Side-chain changes in a minibinder against a cupin type-2 domain-containing protein

The target is a cupin type-2 domain-containing protein from Flavobacteriaceae.

Target sequence: MKTSKLNLLTLILAFLAIGLNAQSNGVSNTETSIATTVNNKSLKWLPAPDFFPNCSFTILHGDISKPNLDFFFRIEPNTEVISHTHKSPERMILISGDLEVQYQGEKATVLKAGSYAYGPAKKPHRAKCLNNGPCVLFIAMVDPFDAVPIKKEK

Starting binder sequence: MKELFEEFLRDSKIDEEWAAYLLDDFMEGGYSEDEAMKMVLRFFARLAKAFEEFRELLGEKIYEKVRKLR

The two are predicted to dock like this:
């Protein structure tokens, strides 16, 4: 039986080499933390796509072109956000204003400041910021910033 | 529209993967390729009008061509 000695010794040496090379030293998290409010004058408010008039957004964390994006979304008073979808699910907190929201097939609900909403991926929905706006939402998306208005029949 | 969109991808500094993501997203929503390309270009034109950083990324040549899209 000539092969059993080689197999055992090879396994022992491979284990020792893996153990010696697996350690990682000096790794530290260099990312800066973020703490801010909607009233921060340094926030850069970008216009929403033109099918959402009187809406704007500001990136809080992440890259607008990349997954895992956090932003504030601002809707002016008495503004309707037309029916649309996102590829990403949305997790949202209403920070200010009263926001009517309706997901397809569900009753309309008026959200108050402090409300949480979960928007499933690709589920059509609309909103309206009422007269005590502006309405500001915190939104977390899994996928990059997008919105697709529901195409009307020609 | 395709020629303008290809020029935009070639000549701007806008992230190509993001532009493609938006294009595919609009097309999956039932917009024709030309409609979807125009919607993407209008979005970036709107950002470039409002914010100098995006104007620099889009480039003046491209911005002048897209700022009037309807």
């Amino acid at each position: 039986m000539k092969t059993s000695k080689l197999n055992l010794l090879t396994l022992i040496l491979a284990f020792l080499a893996i153990g010696l090379n697996a350690q990682s030293n000096g790794v530290s998290n260099t990312e800066t933390s973020i703490a801010t409010t909607v009233n921060n004058k340094s926030l850069k408010w970008l216009p929403a796509p033109d099918f959402f008039p009187n809406c704007s957004f500001t990136i809080l964390h992440g890259d607008i072109s990349k997954p895992n994006l956090d932003f504030f979304f601002r809707i002016e008073p008495n503004t309707e956000v037309i029916s649309h979808t996102h590829k990403s699910p949305e997790r949202m907190i209403l920070i200010s204003g009263d926001l009517e929201v309706q997901y397809q097939g569900e009753k309309a609900t008026v959200l108050k400041a402090g409300s949480y909403a979960y928007g499933p991926a690709k589920k059509p929905h609309r909103a309206k910021c009422l007269n005590n706006g502006p309405c500001v939402l915190f939104i977390a998306m899994v996928d990059p910033f997008d919105a697709v208005p529901i195409k009307k029949e020609k | 529209m395709k020629e303008l969109f290809e020029e935009f991808l070639r000549d701007s500094k806008i992230d190509e993967e993001w532009a493609a993501y938006l294009l595919d997203d609009f097309m999956e929503g039932g917009y024709s390729e030309d409609e979807a390309m125009k919607m993407v270009l209008r979005f970036f034109a709107r950002l470039a009008k409002a914010f100098e950083e995006f104007r620099e990324l889009l480039g003046e040549k491209i911005y002048e061509k897209v700022r009037k899209l309807r």

Every structure and every judgment about binding here comes from computation, not from experiment.

Variant 1. Scoring F51V suggests essentially unchanged binding to the target. In the starting design, binder F51 sits in a loop and rests against target K44 and L46. The smaller valine still reaches L46 but loses K44, and elsewhere binder D15 stops packing against target S65. These losses cost little, so the aromatic ring appears dispensable at this position. The starting design remains the current lead.

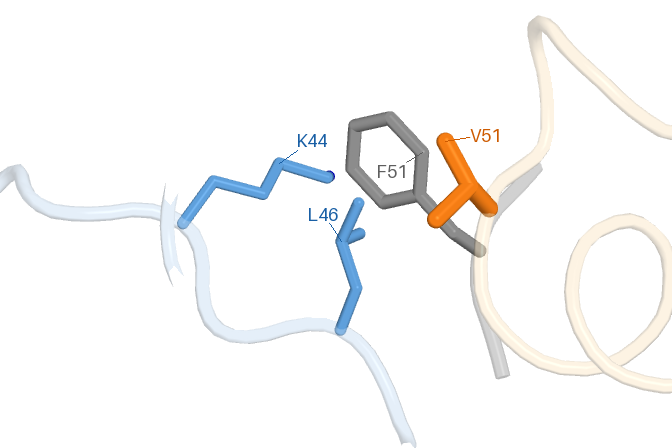
Binder mutation F51V beside target K44 and L46, with the old side chain in gray, the new one in orange and the target residues in blue. In every panel, a dashed line is a polar contact in that particular model; the text counts only contacts that most of the models share.

Variant 2. The computed interface for F26D is likely worse than that of the current lead. Binder F26, on helix 2, lies against two hydrophobic target residues, V148 and the target's own F51. Aspartate only grazes target A147 and V148, and binder M39 also loses contact with target F51. A short, charged side chain is probably a poor cover for this nonpolar patch, and F26 stays.

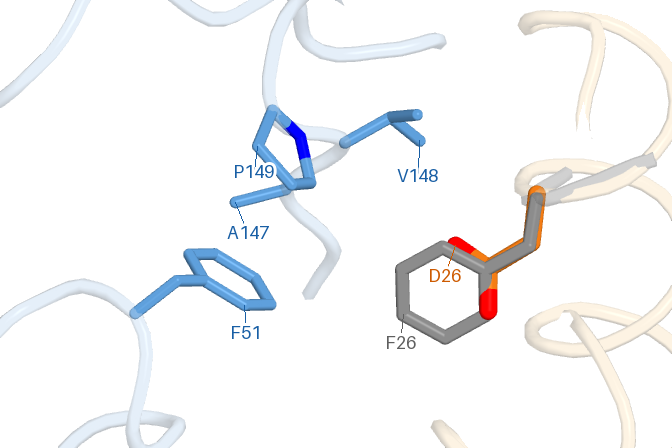
Binder mutation F26D, shown with target F51, A147, V148 and P149.

Variant 3. For Y31D, the predicted verdict is detrimental. Binder Y31, in the loop between helices 2 and 3, lies along target V148, P149 and K151 and hydrogen-bonds to the P149 backbone. Aspartate trades all this for a salt bridge with K151, while binder G30 and E35 lose their own links to that lysine. Binder W18 gains a hydrogen bond to the backbone of target F145, but the new polar contacts apparently cannot replace the lost packing. Y31 is retained.

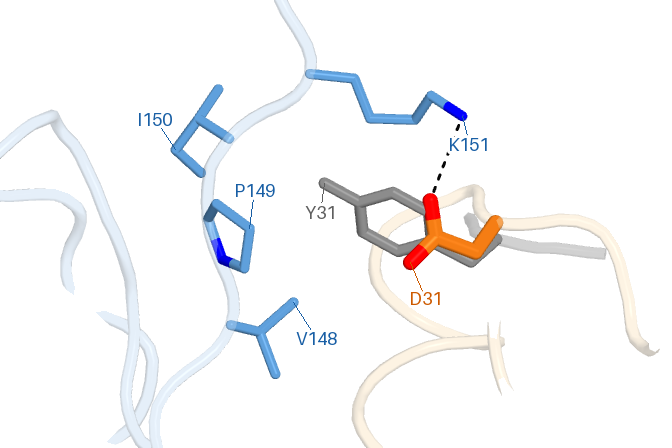
Binder mutation Y31D next to target V148, P149, I150 and K151.

Variant 4. The F54I variant is predicted to lose affinity for the target. Binder F54, on helix 4, touches target L46, whereas isoleucine finds no lasting contact. Binder D15 and L22 also lose their packing against target S65 and D146, respectively. Isoleucine is still hydrophobic, so the likely problem is its shorter reach. The current lead keeps F54.

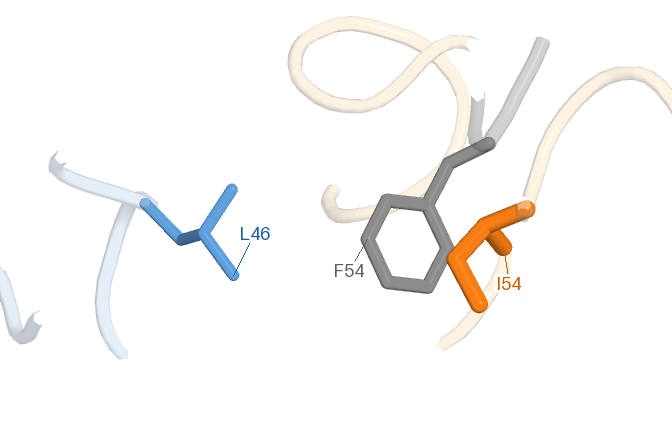
Binder mutation F54I, shown with target L46.

Variant 5. For the R42D variant, we'd expect binding to be weaker than the current lead's. Binder R42, on helix 3, forms a salt bridge with target D50, and the mutation puts a negative charge beside that carboxylate. Binder R46 and R70 pick up salt bridges with D50, and binder W18 gains a hydrogen bond to the target F145 backbone. Turning attraction into repulsion seems to outweigh these gains, and the mutation is dropped.

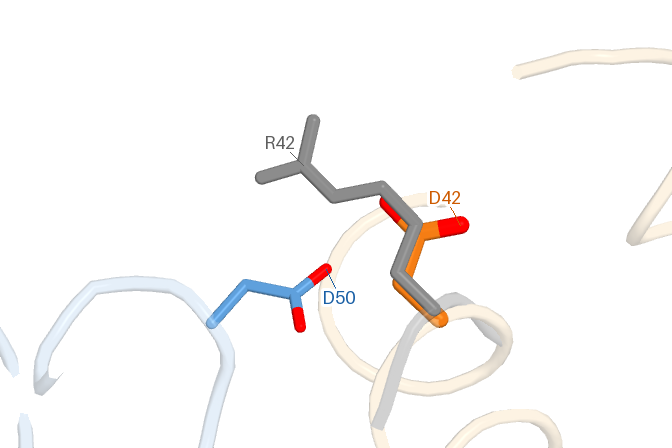
Binder mutation R42D beside target D50.

Variant 6. Scoring Y31F predicts little change in binding to the target. Phenylalanine preserves the binder loop's packing against target V148, P149 and K151, but without a hydroxyl it gives up the hydrogen bond to the P149 backbone. Taken with Y31D, this suggests that the ring matters more than the hydrogen bond. The current lead is unchanged.

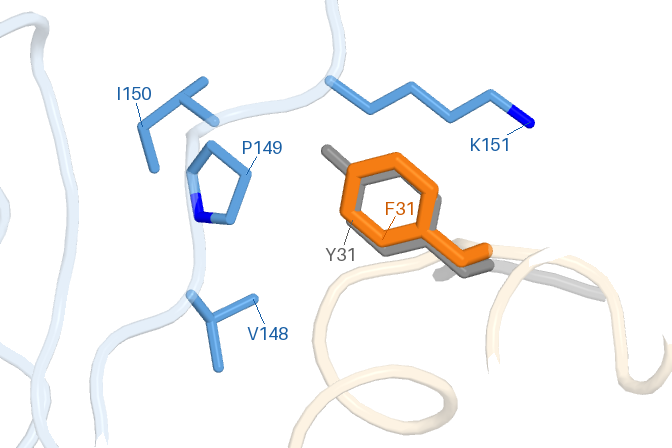
Binder mutation Y31F alongside target V148, P149, I150 and K151.

Variant 7. With D25H, the modelled interface is likely worse than that of the current lead. Binder D25, on helix 2, contacts target K87, D146 and V148, with its negative charge close to that of D146. Histidine keeps all three contacts and replaces the like-charge pairing with a hydrogen bond to D146. That looks favorable, so the contacts do not explain the result. D25 stays.

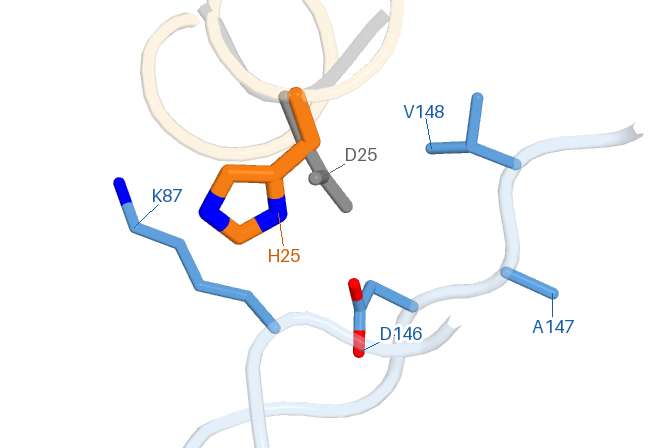
Binder mutation D25H, shown with target K87, D146, A147 and V148.

Variant 8. The computed verdict on W18Q is detrimental. Binder W18, on helix 2, sets its broad indole ring against target I64 and S65, while glutamine reaches only S65. Binder F43 comes into contact with I64, but binder D15 loses its salt bridge with target K66. The smaller, polar side chain probably supplies too little nonpolar surface for this target loop, and the mutation is set aside.

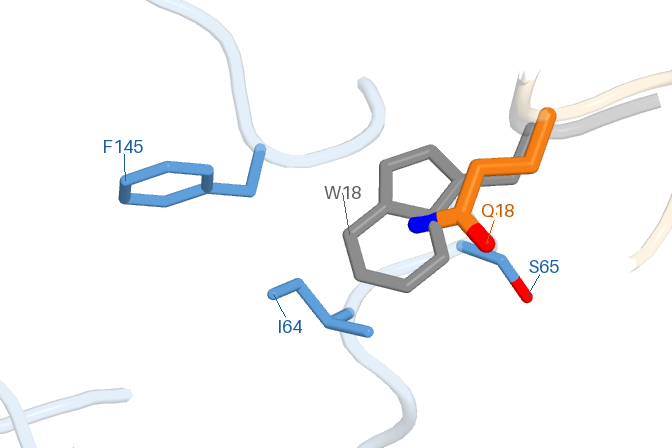
Binder mutation W18Q near target I64, S65 and F145.

Variant 9. The F54W variant is predicted to gain affinity for the target. Where phenylalanine on binder helix 4 meets target L46, tryptophan meets target I64, and binder W18 adds a hydrogen bond to the backbone of target F145. That bond also appears in the poorer Y31D and R42D variants, so it does not ensure a gain. Together with F54I, the result suggests that a large ring helps position 54 reach the target's hydrophobic side chains. The F54W variant becomes the current lead.

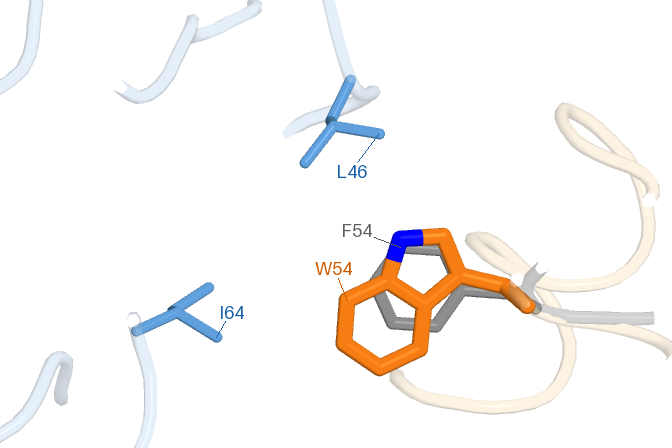
Binder mutation F54W, shown with target L46 and I64.

Variant 10. For the W18K variant, we'd expect binding to be far weaker than the current lead's. Like the tryptophan on binder helix 2, lysine touches target I64 and S65 and hydrogen-bonds to the target F145 backbone, and it adds a bond to the I64 backbone. Elsewhere, binder D25 and F43 gain packing against target D146 and I64, while binder D15 loses its salt bridge with target K66 and binder F26 leaves target P149. These exchanges hardly account for so large a drop. A plausible cause is the cost of partly burying a flexible, charged chain in place of a rigid ring. W18 is retained.

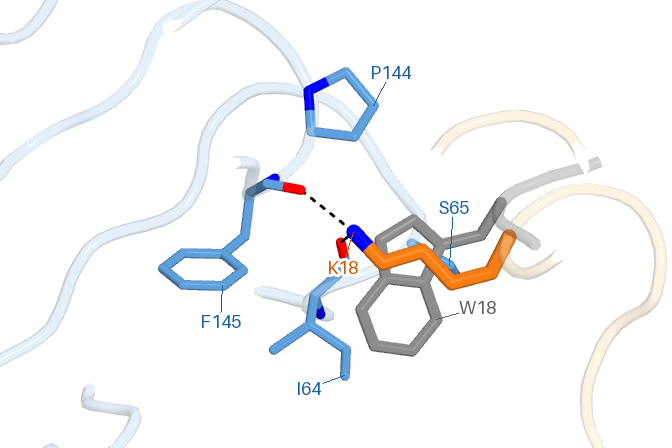
Binder mutation W18K beside target I64, S65, P144 and F145.

Variant 11. For F51D, the predicted verdict is beneficial. In the current lead, binder loop residue F51 rests against target K44, W45 and L46. Aspartate gives up W45, keeps the other two and forms a salt bridge with K44. Nearby, binder F43 and L47 gain contact with target F57 and binder W54 with target L46, although L47 leaves target P47. Since valine makes little difference in the starting design, the gain plausibly comes from charge pairing and repacking more than from removal of the ring. F51D joins F54W in the current lead.

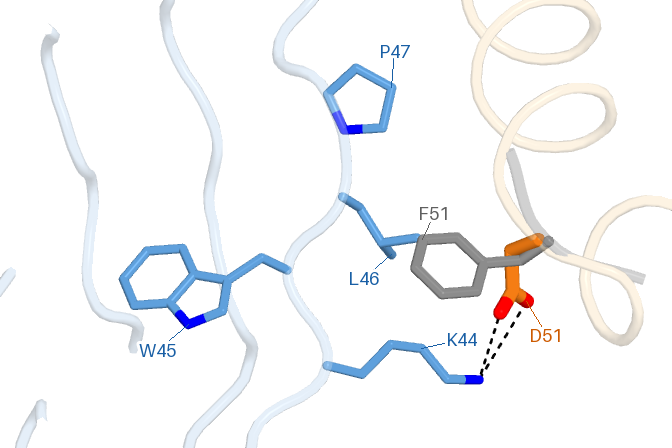
Binder mutation F51D, shown with target K44, W45, L46 and P47.

Variant 12. The computed interface for D25S is likely about equal to that of the current lead. Serine on binder helix 2 keeps contact with target K87, loses target V148, and touches and hydrogen-bonds to target D146 without the like charge. Binder F43 also loses target F57. Gains and losses may cancel, but neither serine nor histidine shows a net benefit from removing the apparent repulsion. D25 stays.

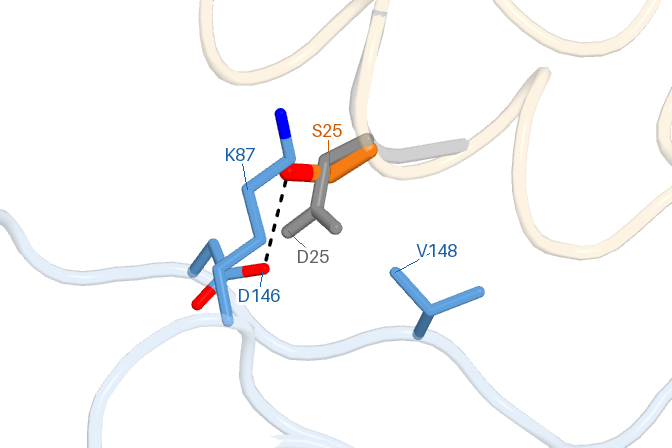
Binder mutation D25S next to target K87, D146 and V148.

Variant 13. The computed verdict on L47Y is strongly detrimental. Binder L47, on helix 3, nestles against target L46 and F57, and tyrosine keeps only F57. Binder R46 gains contact with target A48, but binder F26, M39 and F43 lose target P149, F51 and F57, respectively. Such widespread losses suggest that the longer ring and its polar tip fit poorly and disturb the surrounding hydrophobic packing. The current lead keeps L47.

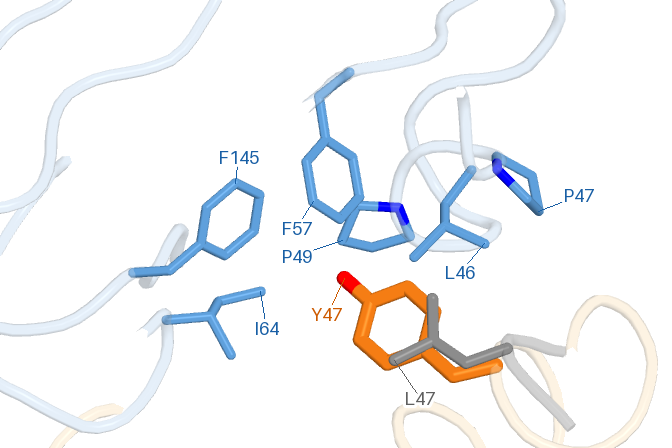
Binder mutation L47Y among target L46, P47, P49, F57, I64 and F145.

Variant 14. The F26Y variant is predicted to keep roughly the affinity of the current lead. Tyrosine on binder helix 2 still covers target F51 and V148, though it no longer touches target P149. Set beside F26D, this suggests that the patch accepts an added hydroxyl as long as the ring remains. The mutation is not carried forward.

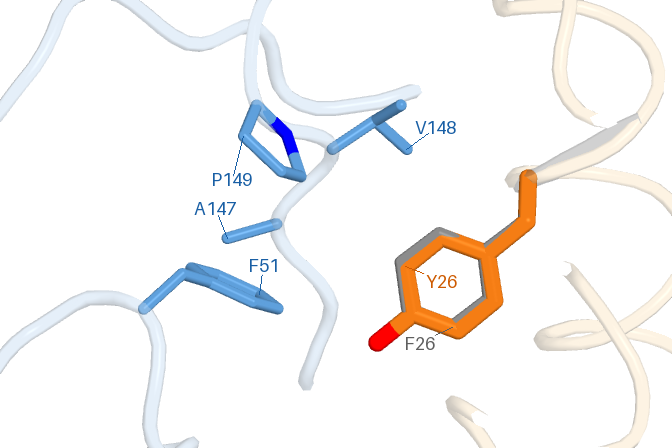
Binder mutation F26Y beside target F51, A147, V148 and P149.

Variant 15. For the E35Q variant, we'd expect binding to be on par with the current lead's. Binder E35, on helix 3, forms a salt bridge with target K151, which neutral glutamine only brushes. The bridge seems to add little, perhaps because binder G30 and Y31 also engage that lysine. The current lead is unchanged.

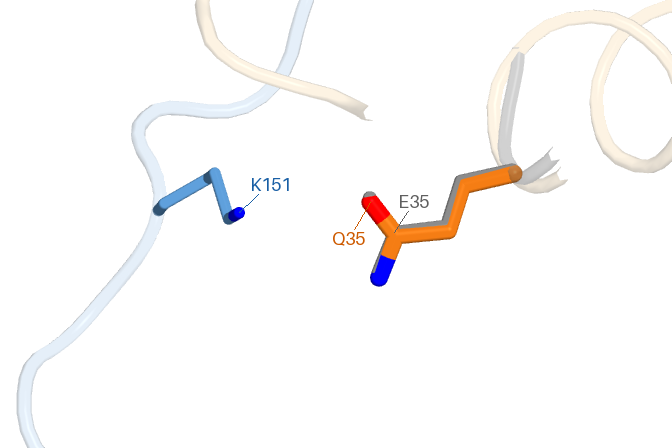
Binder mutation E35Q, shown with target K151.

Variant 16. Scoring Y31W predicts about the same binding to the target. Tryptophan in this binder loop keeps the hydrogen bond to the target P149 backbone and the packing against target P149 and K151, but loses target V148. Tyrosine, phenylalanine and tryptophan all serve here, which points to a general preference for an aromatic surface. Y31 stays.

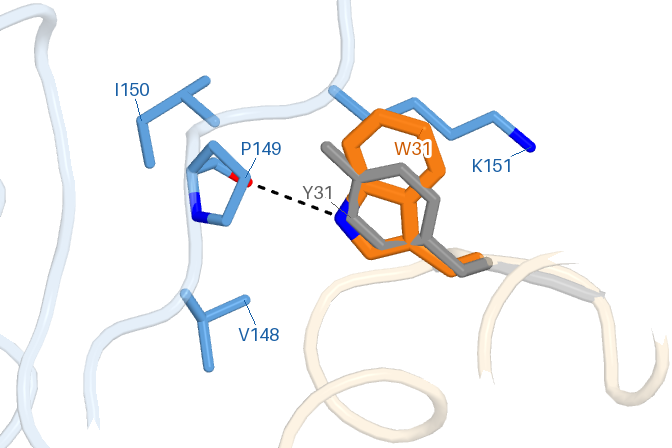
Binder mutation Y31W near target V148, P149, I150 and K151.

The best design overall is variant 11, which carries F51D and F54W. It is predicted to bind far better than the starting design, and its interface is modelled with confidence.

Final binder sequence: MKELFEEFLRDSKIDEEWAAYLLDDFMEGGYSEDEAMKMVLRFFARLAKADEEWRELLGEKIYEKVRKLR

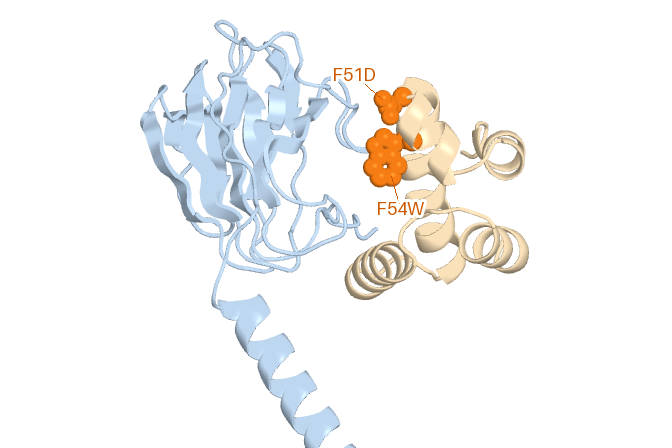
The whole final complex, with the target in pale blue, the binder in pale orange and the side chains that differ from the start as orange spheres.

The predictions favor a binder that covers the target's nonpolar patches with well-fitted side chains. On the binder, that means tryptophan at 18 against target I64 and S65, phenylalanine or tyrosine at 26 against target F51 and V148, and an aromatic ring at 31 against target P149 and K151. Preferred size depends on the site: binder position 54 does best with tryptophan reaching target L46 and I64, whereas binder position 47 favors leucine over the larger tyrosine beside target L46 and F57.

Among charged contacts, the predictions favor binder R42 opposite target D50 and binder D51 opposite target K44. Binder position 35 tolerates neutral glutamine, and binder position 25 accepts aspartate or serine. The binder changes to avoid are lysine at 18 and tyrosine at 47 above all, followed by glutamine at 18, histidine at 25, isoleucine at 54, and aspartate at 26, 31 or 42.